An acidic protein surface with greasy patches poses an awkward chemical problem. A binder has to cover the nonpolar side chains without stranding the neighbouring carboxylates, which give up water reluctantly unless offered a hydrogen bond or a positive charge in return. The site considered here, formed by helices, loops and a strand edge, belongs to coenzyme PQQ synthesis protein D (PqqD) from Streptomyces, and the binder is a nanobody.

The target sequence is: MAAPHPFGPEAVPRRSMSARMRKFRGKLIVANGPHAVELDEIGTFVFKRVDGQATVQGIAEQLAAEYDVSVQVAAEDIGELLADLAGSGVVEATAP

The starting nanobody is: QVQLVESGGGLVQAGGSLRLSCTASGRTDSLKTMAWFRQAPGKERDRVSAILLLSGRTWYHDSVKGRFTISRDNAKNTVYLQMNSLKPEDTAVYYCAANKHLYSIGNNREDYWGQGTQVTVSS

Predicted structure:
Amino acid sequence: MAAPHPFGPEAVPRRSMSARMRKFRGKLIVANGPHAVELDEIGTFVFKRVDGQATVQGIAEQLAAEYDVSVQVAAEDIGELLADLAGSGVVEATAP
Amino acid sequence: QVQLVESGGGLVQAGGSLRLSCTASGRTDSLKTMAWFRQAPGKERDRVSAILLLSGRTWYHDSVKGRFTISRDNAKNTVYLQMNSLKPEDTAVYYCAANKHLYSIGNNREDYWGQGTQVTVSS
Repeated sequence: MAAPHPFGPEAVPRRSMSARMRKFRGKLIVANGPHAVELDEIGTFVFKRVDGQATVQGIAEQLAAEYDVSVQVAAEDIGELLADLAGSGVVEATAP
Repeated sequence: QVQLVESGGGLVQAGGSLRLSCTASGRTDSLKTMAWFRQAPGKERDRVSAILLLSGRTWYHDSVKGRFTISRDNAKNTVYLQMNSLKPEDTAVYYCAANKHLYSIGNNREDYWGQGTQVTVSS
């Protein structure tokens, strides 16, 4: 079982106000102070949809359709990705 | 645990071809992606190609598109990197990597790595 985190299917993630992002050679790099994270294609797909309005489930449905994976697998992995990004200070969960 | 074993590296003239193989063993049912990385001397390790094991969707770094092809043999738990039209700048150690997640975050966040295989392309 994965460690608990606040990004279940109904959670609504948002970007931290202090996070900065830039493109470098087609990759998205997101940083908060000394913490920089380079996102791959799927990480970038997810991060671009983190807007304080879409739920994890909603983002997972889009990922599943685009990449031909199950919504459940997508939602689980999106939750874990967002928890990693929150640990780096670049995303947060909002109150429902 | 998962072990990854690469093979197929070597010396080849520019314009030539090589095929790398990476065979996974152990608890391979947990893997969602496999990828090839490369690292030239004095440079950072770069992701070259990846495949989603569930769907077969592929990704390629721009510098190798049209020349390299990643594929998987489901019966053998093996992925391949077919490298055509090789250039001296393709010279590097090539690493197989695998993840239990659909995504990869940079800074060596892949769950499993092979030992690497040298590819040298002479002019």

All structures here are predicted, and every verdict on binding is computed from them rather than measured. Residues are numbered sequentially along each chain, without an antibody numbering scheme.

At the outset, the nanobody's CDR3 loop reaches from the target's strand at Val37 and Glu38 to the helix bearing Asp77, Glu80, Leu81 and Asp84. CDR2 lies against target Ile42 and Tyr67, and CDR1 reaches Val73 and Asp77. Each step mutates the nanobody and compares the result with the incumbent, the best design so far.

The first step is L52P/Y103L/G106Q. In CDR2, Leu52 rests against target Ile42 and Tyr67. In CDR3, Tyr103 contacts target Ile42, Asp77 and Leu81 and hydrogen-bonds to Asp84, while Gly106 pairs its backbone with that of target Glu38. The combination is predicted to be severely damaging, and no reliable complex emerges. Proline may distort CDR2, and leucine cannot make tyrosine's hydrogen bond, but the blame cannot be divided.

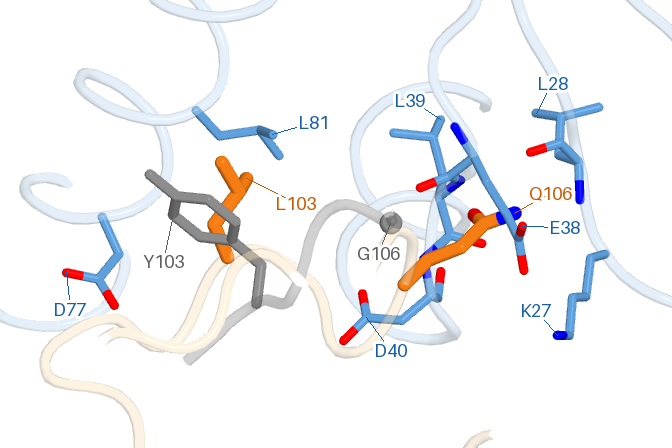
Y103L and G106Q laid onto the incumbent's pose near target Glu38, Asp40, Asp77 and Leu81, with old side chains gray, new ones orange and target residues blue. Throughout, dashed lines are the polar contacts of just the one model drawn; the description keeps to bonds found in a majority of the models.

Step two, S104A, removes a hydroxyl from CDR3. Ser104 sits against target Asp40 and hydrogen-bonds to it through the backbone, including a link between the two main chains. The mutation is predicted to be damaging. Ala104 keeps a backbone hydrogen bond but loses the main-chain pairing and the close fit, suggesting that serine helps seat the loop in this particular design.

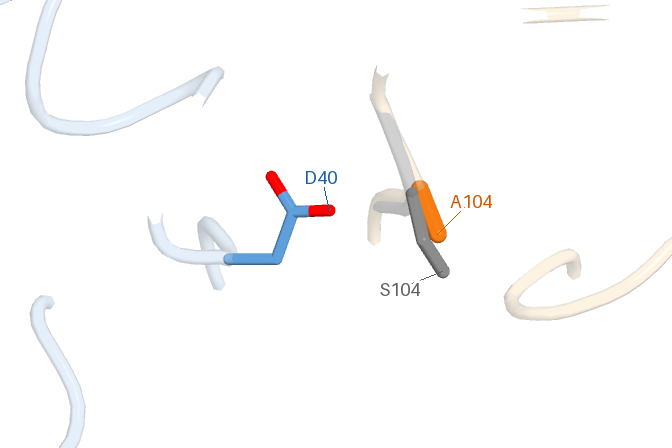
S104A beside target Asp40.

K32Q follows in CDR1, where Lys32 leans on target Val73 and forms a salt bridge with Asp77. This is predicted to be damaging. Gln32 only grazes Val73, and the binder's Ser55 loses its packing against target Asp68. A shorter, neutral amide is probably a poor substitute for a positive charge beside this acidic helix.

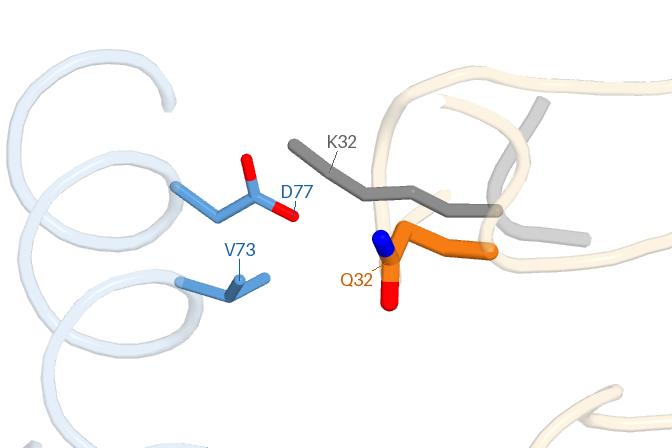
K32Q with target Val73 and Asp77.

Step four is L102Y/Y103K/R109S, all in CDR3. Leu102 nestles among target Ile42, Val69, Val73 and Asp77, and its backbone hydrogen-bonds to Asp77. Tyr103 bonds to target Asp84, with which Arg109 forms a salt bridge. Together the mutations are predicted to be highly damaging, leaving the nanobody without a convincing placement. Crowding at 102 and a charge beside nonpolar residues at 103 are both plausible causes.

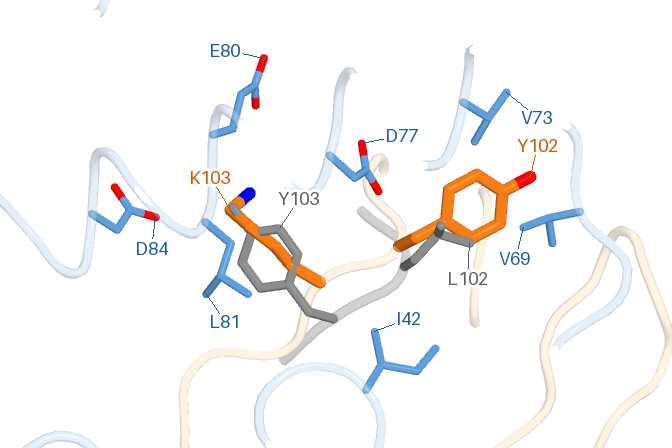
L102Y and Y103K laid onto the incumbent's pose among target Ile42, Val73, Asp77, Leu81 and Asp84.

Next comes R57K in CDR2. Arg57 lies along target Tyr67 and donates a hydrogen bond to the backbone of Glu66. The exchange is predicted to be tolerated, with essentially no change, so the starting design remains the incumbent. Lys57 still touches Tyr67 and now forms a salt bridge with Glu66, apparently an even trade.

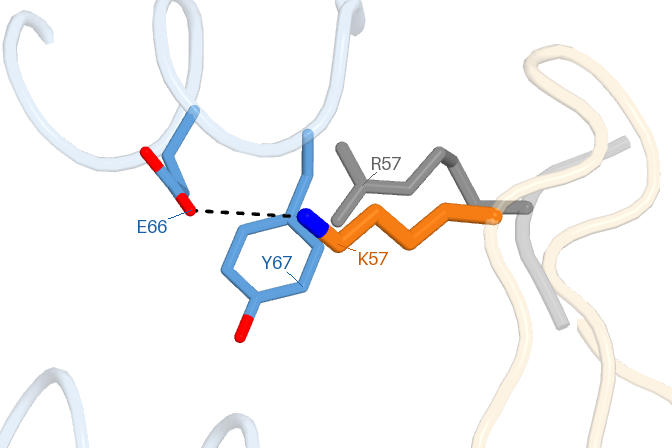
R57K next to target Glu66 and Tyr67.

Step six combines that mutation with two in CDR3, as R57K/H101R/I105L. His101 touches target Asp77 and Glu80 and hydrogen-bonds to the latter, while Ile105 contacts target Val37 and Asp84. This set is predicted to be advantageous and becomes the incumbent.

Arg101 makes a salt bridge with Glu80, Leu105 extends its reach to target Leu81, and Lys57 bonds to the Glu66 backbone as arginine did. Meanwhile the binder's Leu52 slips off Ile42, and Ser104 loses its main-chain pairing with Asp40. Since R57K alone is neutral, the gain probably comes from charge pairing at 101, nonpolar contact at 105, or both.

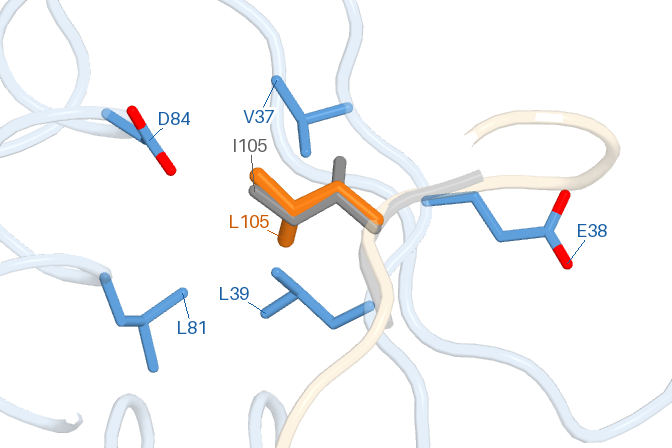
I105L among target Val37, Leu39, Leu81 and Asp84.

In step seven, S55L/Y103L/L105R alters Ser55, which touches target Asp68 and hydrogen-bonds to the Tyr67 backbone, along with the newly placed Leu105. It also replaces Tyr103, now bonded to the backbone of target Leu81 as well as to Asp84. The result is predicted to be very damaging, with no trustworthy binding mode. Removing two hydroxyls and setting a charge beside target Val37 could each contribute.

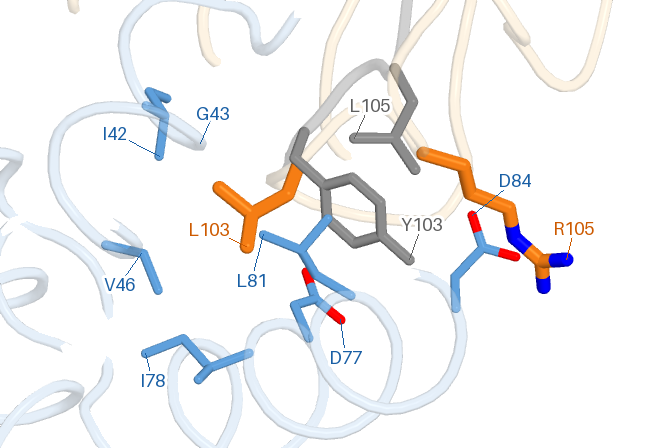
Y103L and L105R near target Ile42, Asp77, Leu81 and Asp84.

Step eight is L53T/S104A/E110Y. Neither Leu53 in CDR2 nor Glu110 in CDR3 touches the target consistently, and Ser104 retains only a backbone hydrogen bond to target Asp40. The trio is predicted to be strongly advantageous, and all three mutations are carried forward.

Ala104 keeps that bond, and Thr53 and Tyr110 make no lasting contact. Elsewhere, the binder's Leu52 regains target Ile42 and Leu54 reaches Val73. The contacts hardly explain so large a gain, though better loop shape or one less negative charge facing an acidic target might. S104A may cost less than in step two because the interactions it disrupted there are already gone.

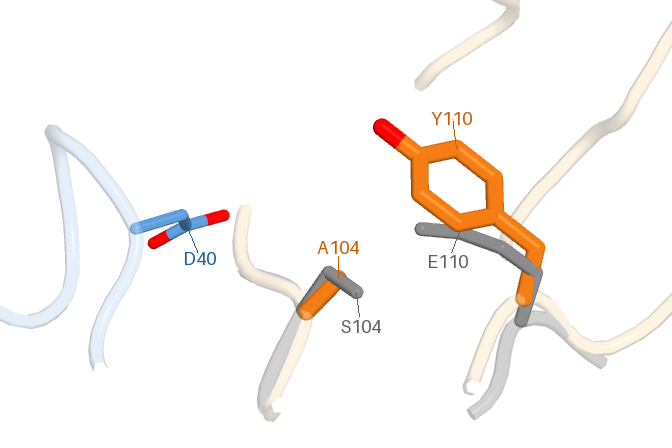
S104A and E110Y, with target Asp40.

Y103F, the ninth step, deletes a single oxygen. The Tyr103 ring contacts target Ile42, Asp77 and Leu81, and the residue hydrogen-bonds to Asp84 and the Leu81 backbone. The mutation is predicted to be severely damaging. Phe103 preserves the ring contacts but loses both hydrogen bonds, and the binder's Leu54 leaves Val73. A new salt bridge from Arg101 to target Asp84 does not compensate. The hydroxyl therefore appears to be an anchor that packing alone cannot replace.

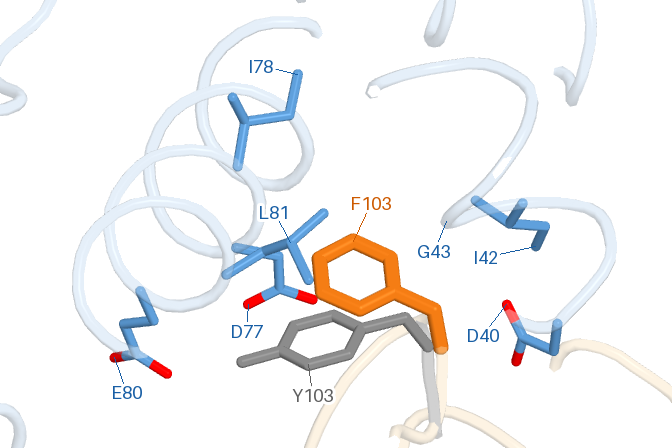
Y103F among target Ile42, Asp77, Glu80 and Leu81.

Step ten, L102F/Y103S/L105R, changes that tyrosine together with Leu102, in its pocket by target Ile42, Val69 and Val73, and Leu105, against target Val37 and Asp84. It is predicted to be highly damaging, and the complex has no well-defined arrangement. Serine offers a hydroxyl but is presumably too short to deliver it where tyrosine does, although the other mutations may share responsibility.

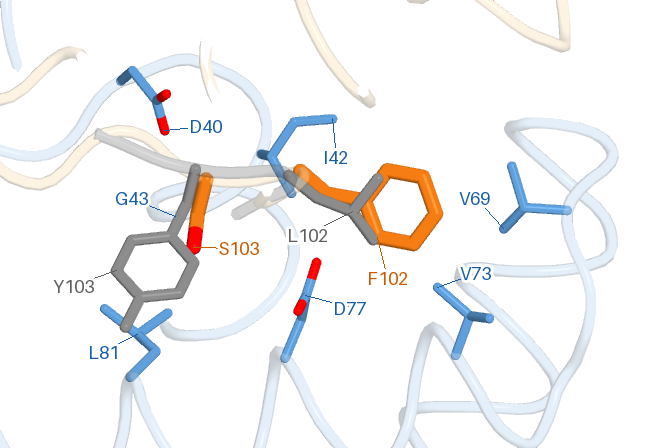
L102F and Y103S with target Ile42, Val69, Val73, Asp77 and Leu81.

R109G comes next. Arg109 began with a salt bridge to target Asp84, but in the incumbent it has no persistent partner. Its replacement is predicted to be advantageous, giving a new incumbent. Gly109 makes no stable contact either, while the binder's Leu54 loses Val73 and Lys57 loses its bond to Glu66. These changes do not account for the benefit; perhaps glycine lets CDR3 bend more comfortably.

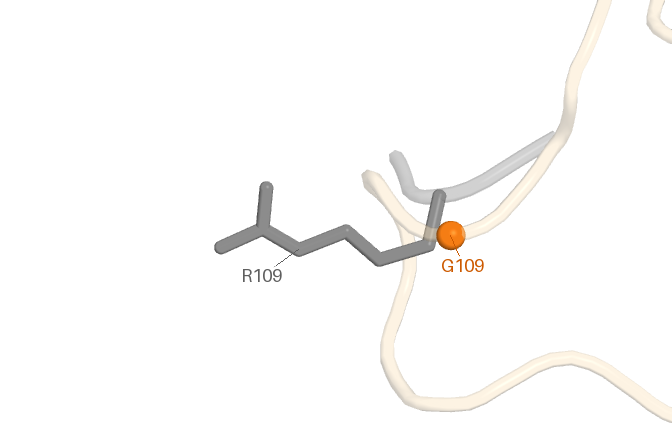
R109G, with no target residue close enough to be drawn.

Step twelve applies L52V/R101L/Y103T. Leu52 covers target Ile42 and Tyr67, Arg101 pairs with target Glu80, and Tyr103 spans from Ile42 to Asp84. The mutations are predicted to be greatly damaging, and no credible docking remains. Shortening two packing side chains while removing a complementary charge probably takes away too much support.

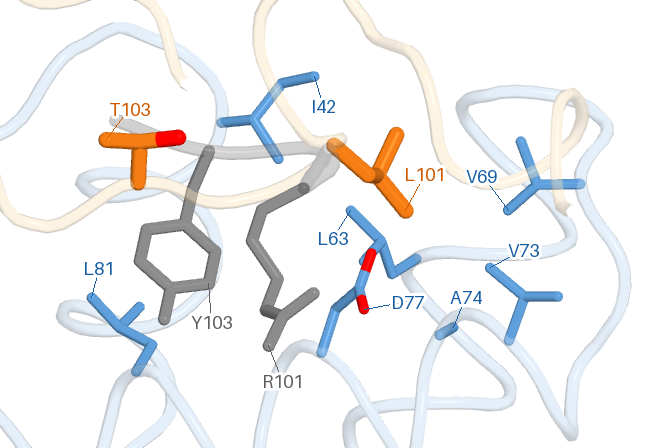
Y103T and R101L near target Ile42, Val73, Asp77 and Leu81.

With K32E/L102S/L105R, step thirteen addresses Lys32, the salt-bridge partner of target Asp77, and the leucines that cover target Val69 and Val73 (Leu102) and Val37 (Leu105). This is predicted to be severely damaging, with the nanobody's position left uncertain. Glutamate would likely repel Asp77, and polar replacements would poorly match the valines, so the loss may arise even with Tyr103 intact.

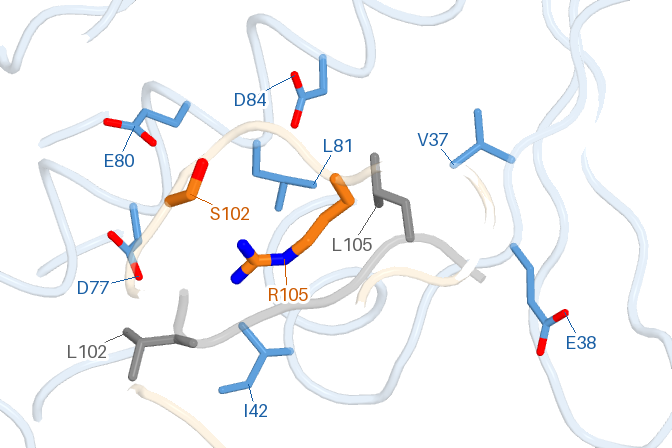
L102S and L105R laid onto the incumbent's pose near target Val37, Ile42, Asp77 and Asp84.

Step fourteen is L102F alone. Leu102 currently fits against target Val69, Val73 and Asp77, with a backbone hydrogen bond to Asp77. The larger residue is predicted to be very damaging. Yet Phe102 retains all these interactions and adds target Ile42, so the contacts give no explanation. A rigid ring may fit the pocket less comfortably than a branched aliphatic chain, and touching more residues need not mean fitting better.

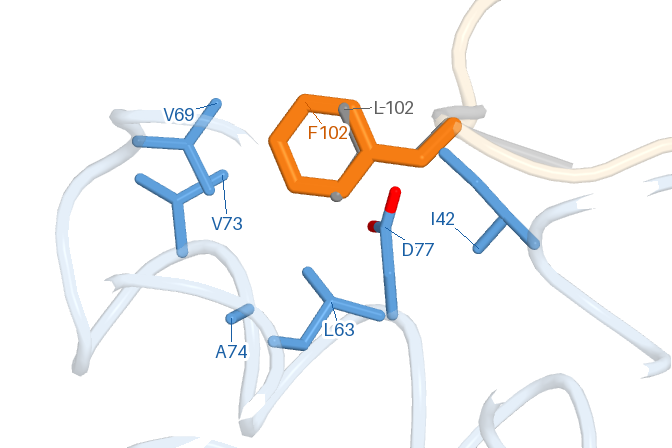
L102F among target Ile42, Leu63, Val69, Val73 and Asp77.

Step fifteen is W59N/R101Y/Y103N. Trp59 in CDR2 spreads across target Glu41, Ile42 and Tyr67, Arg101 holds target Glu80, and Tyr103 bonds to Leu81 and Asp84. The prediction is again a severely damaging change, without a dependable complex. Small amides probably cannot cover the surface that the two aromatic residues did, and tyrosine at 101 offers Glu80 no countercharge.

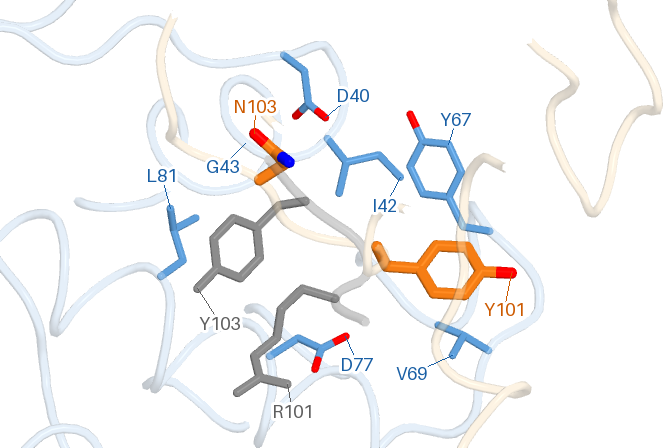
Y103N and R101Y near target Asp40, Ile42, Asp77 and Leu81.

K57F/L105I/G106H makes up step sixteen. Lys57 lies on target Tyr67, Leu105 touches target Val37 and Asp84, and Gly106 pairs with the Glu38 backbone. These mutations are predicted to be tolerated, scarcely changing the outlook, and the incumbent stays.

Phe57 keeps Tyr67, Ile105 adds Leu81, and His106 contacts Val37 while preserving the backbone pairing. The binder's Leu54 also returns to Val73, and its Asn107 hydrogen-bonds to target Lys27. These positions seem accommodating, though gains and losses could be cancelling.

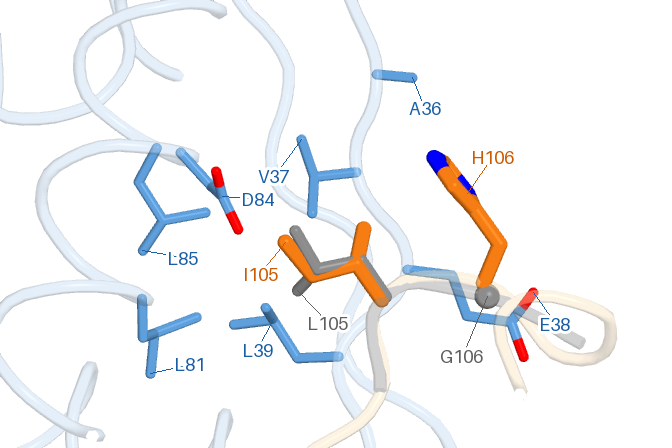
L105I and G106H with target Val37, Glu38, Leu81 and Asp84.

Step seventeen is L54I/L102F/Y103H. Leu54 has no regular contact in the incumbent, Leu102 sits by target Val69 and Val73, and Tyr103 bonds to target Leu81 and Asp84. The set is predicted to be highly damaging.

Ile54 stays clear of the target, Phe102 again adds Ile42, and the binder's Leu105 picks up Leu81. His103 hydrogen-bonds to Asp77 instead of tyrosine's partners, while Lys32 loses its salt bridge and Leu52 leaves Ile42. Histidine seems too short to stand in for tyrosine, but L102F alone could account for the decline.

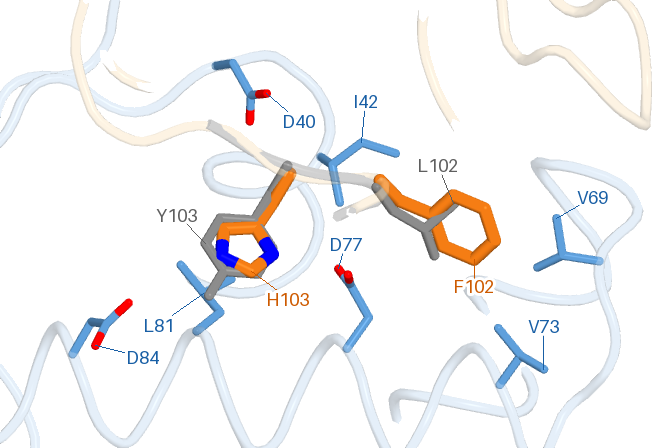
Y103H and L102F among target Ile42, Val73, Asp77, Leu81 and Asp84.

The best design overall is the incumbent from step eleven, carrying L53T/R57K/H101R/S104A/I105L/R109G/E110Y. Its interface is modelled with confidence, and it is predicted to bind far better than the starting nanobody.

Its sequence is: QVQLVESGGGLVQAGGSLRLSCTASGRTDSLKTMAWFRQAPGKERDRVSAILTLSGKTWYHDSVKGRFTISRDNAKNTVYLQMNSLKPEDTAVYYCAANKRLYALGNNGYDYWGQGTQVTVSS

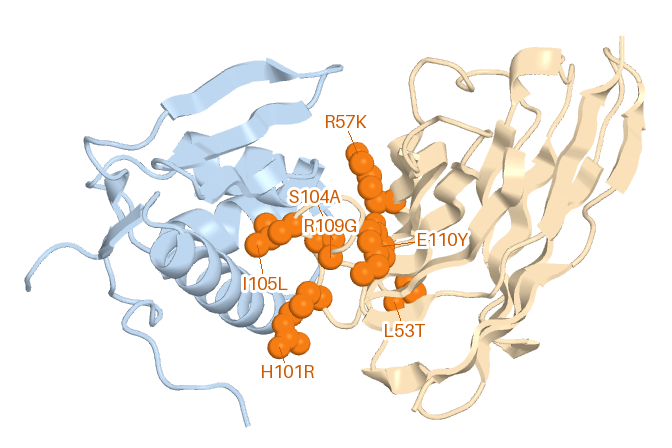
The whole final complex, with the target pale blue, the binder pale orange and side chains that differ from the start shown as orange spheres.

For this target, the predictions favor a CDR3 built around Leu102 and Tyr103. Position 102 suits a branched aliphatic side chain against target Val69 and Val73, and position 103 needs both a ring over Ile42 and Leu81 and a hydroxyl that reaches Asp84. Positive charges are favored at binder position 32, facing Asp77, and probably at 101, facing Glu80. Leucine or isoleucine at 105 covers target Val37, while the backbone at 104 and 106 bonds to Asp40 and Glu38. Leu52 and Trp59 cover target Ile42 and Tyr67, although neither is tested alone.

The predictions argue against an aromatic ring at 102, any of the tested replacements for Tyr103, and removing the charge at 32. Arginine at 105 is suspect, but appears only alongside other mutations. Positions 57 and 106 look more permissive, and residues without lasting target contact, such as 53, 109 and 110, are worth varying once the central interactions are in place.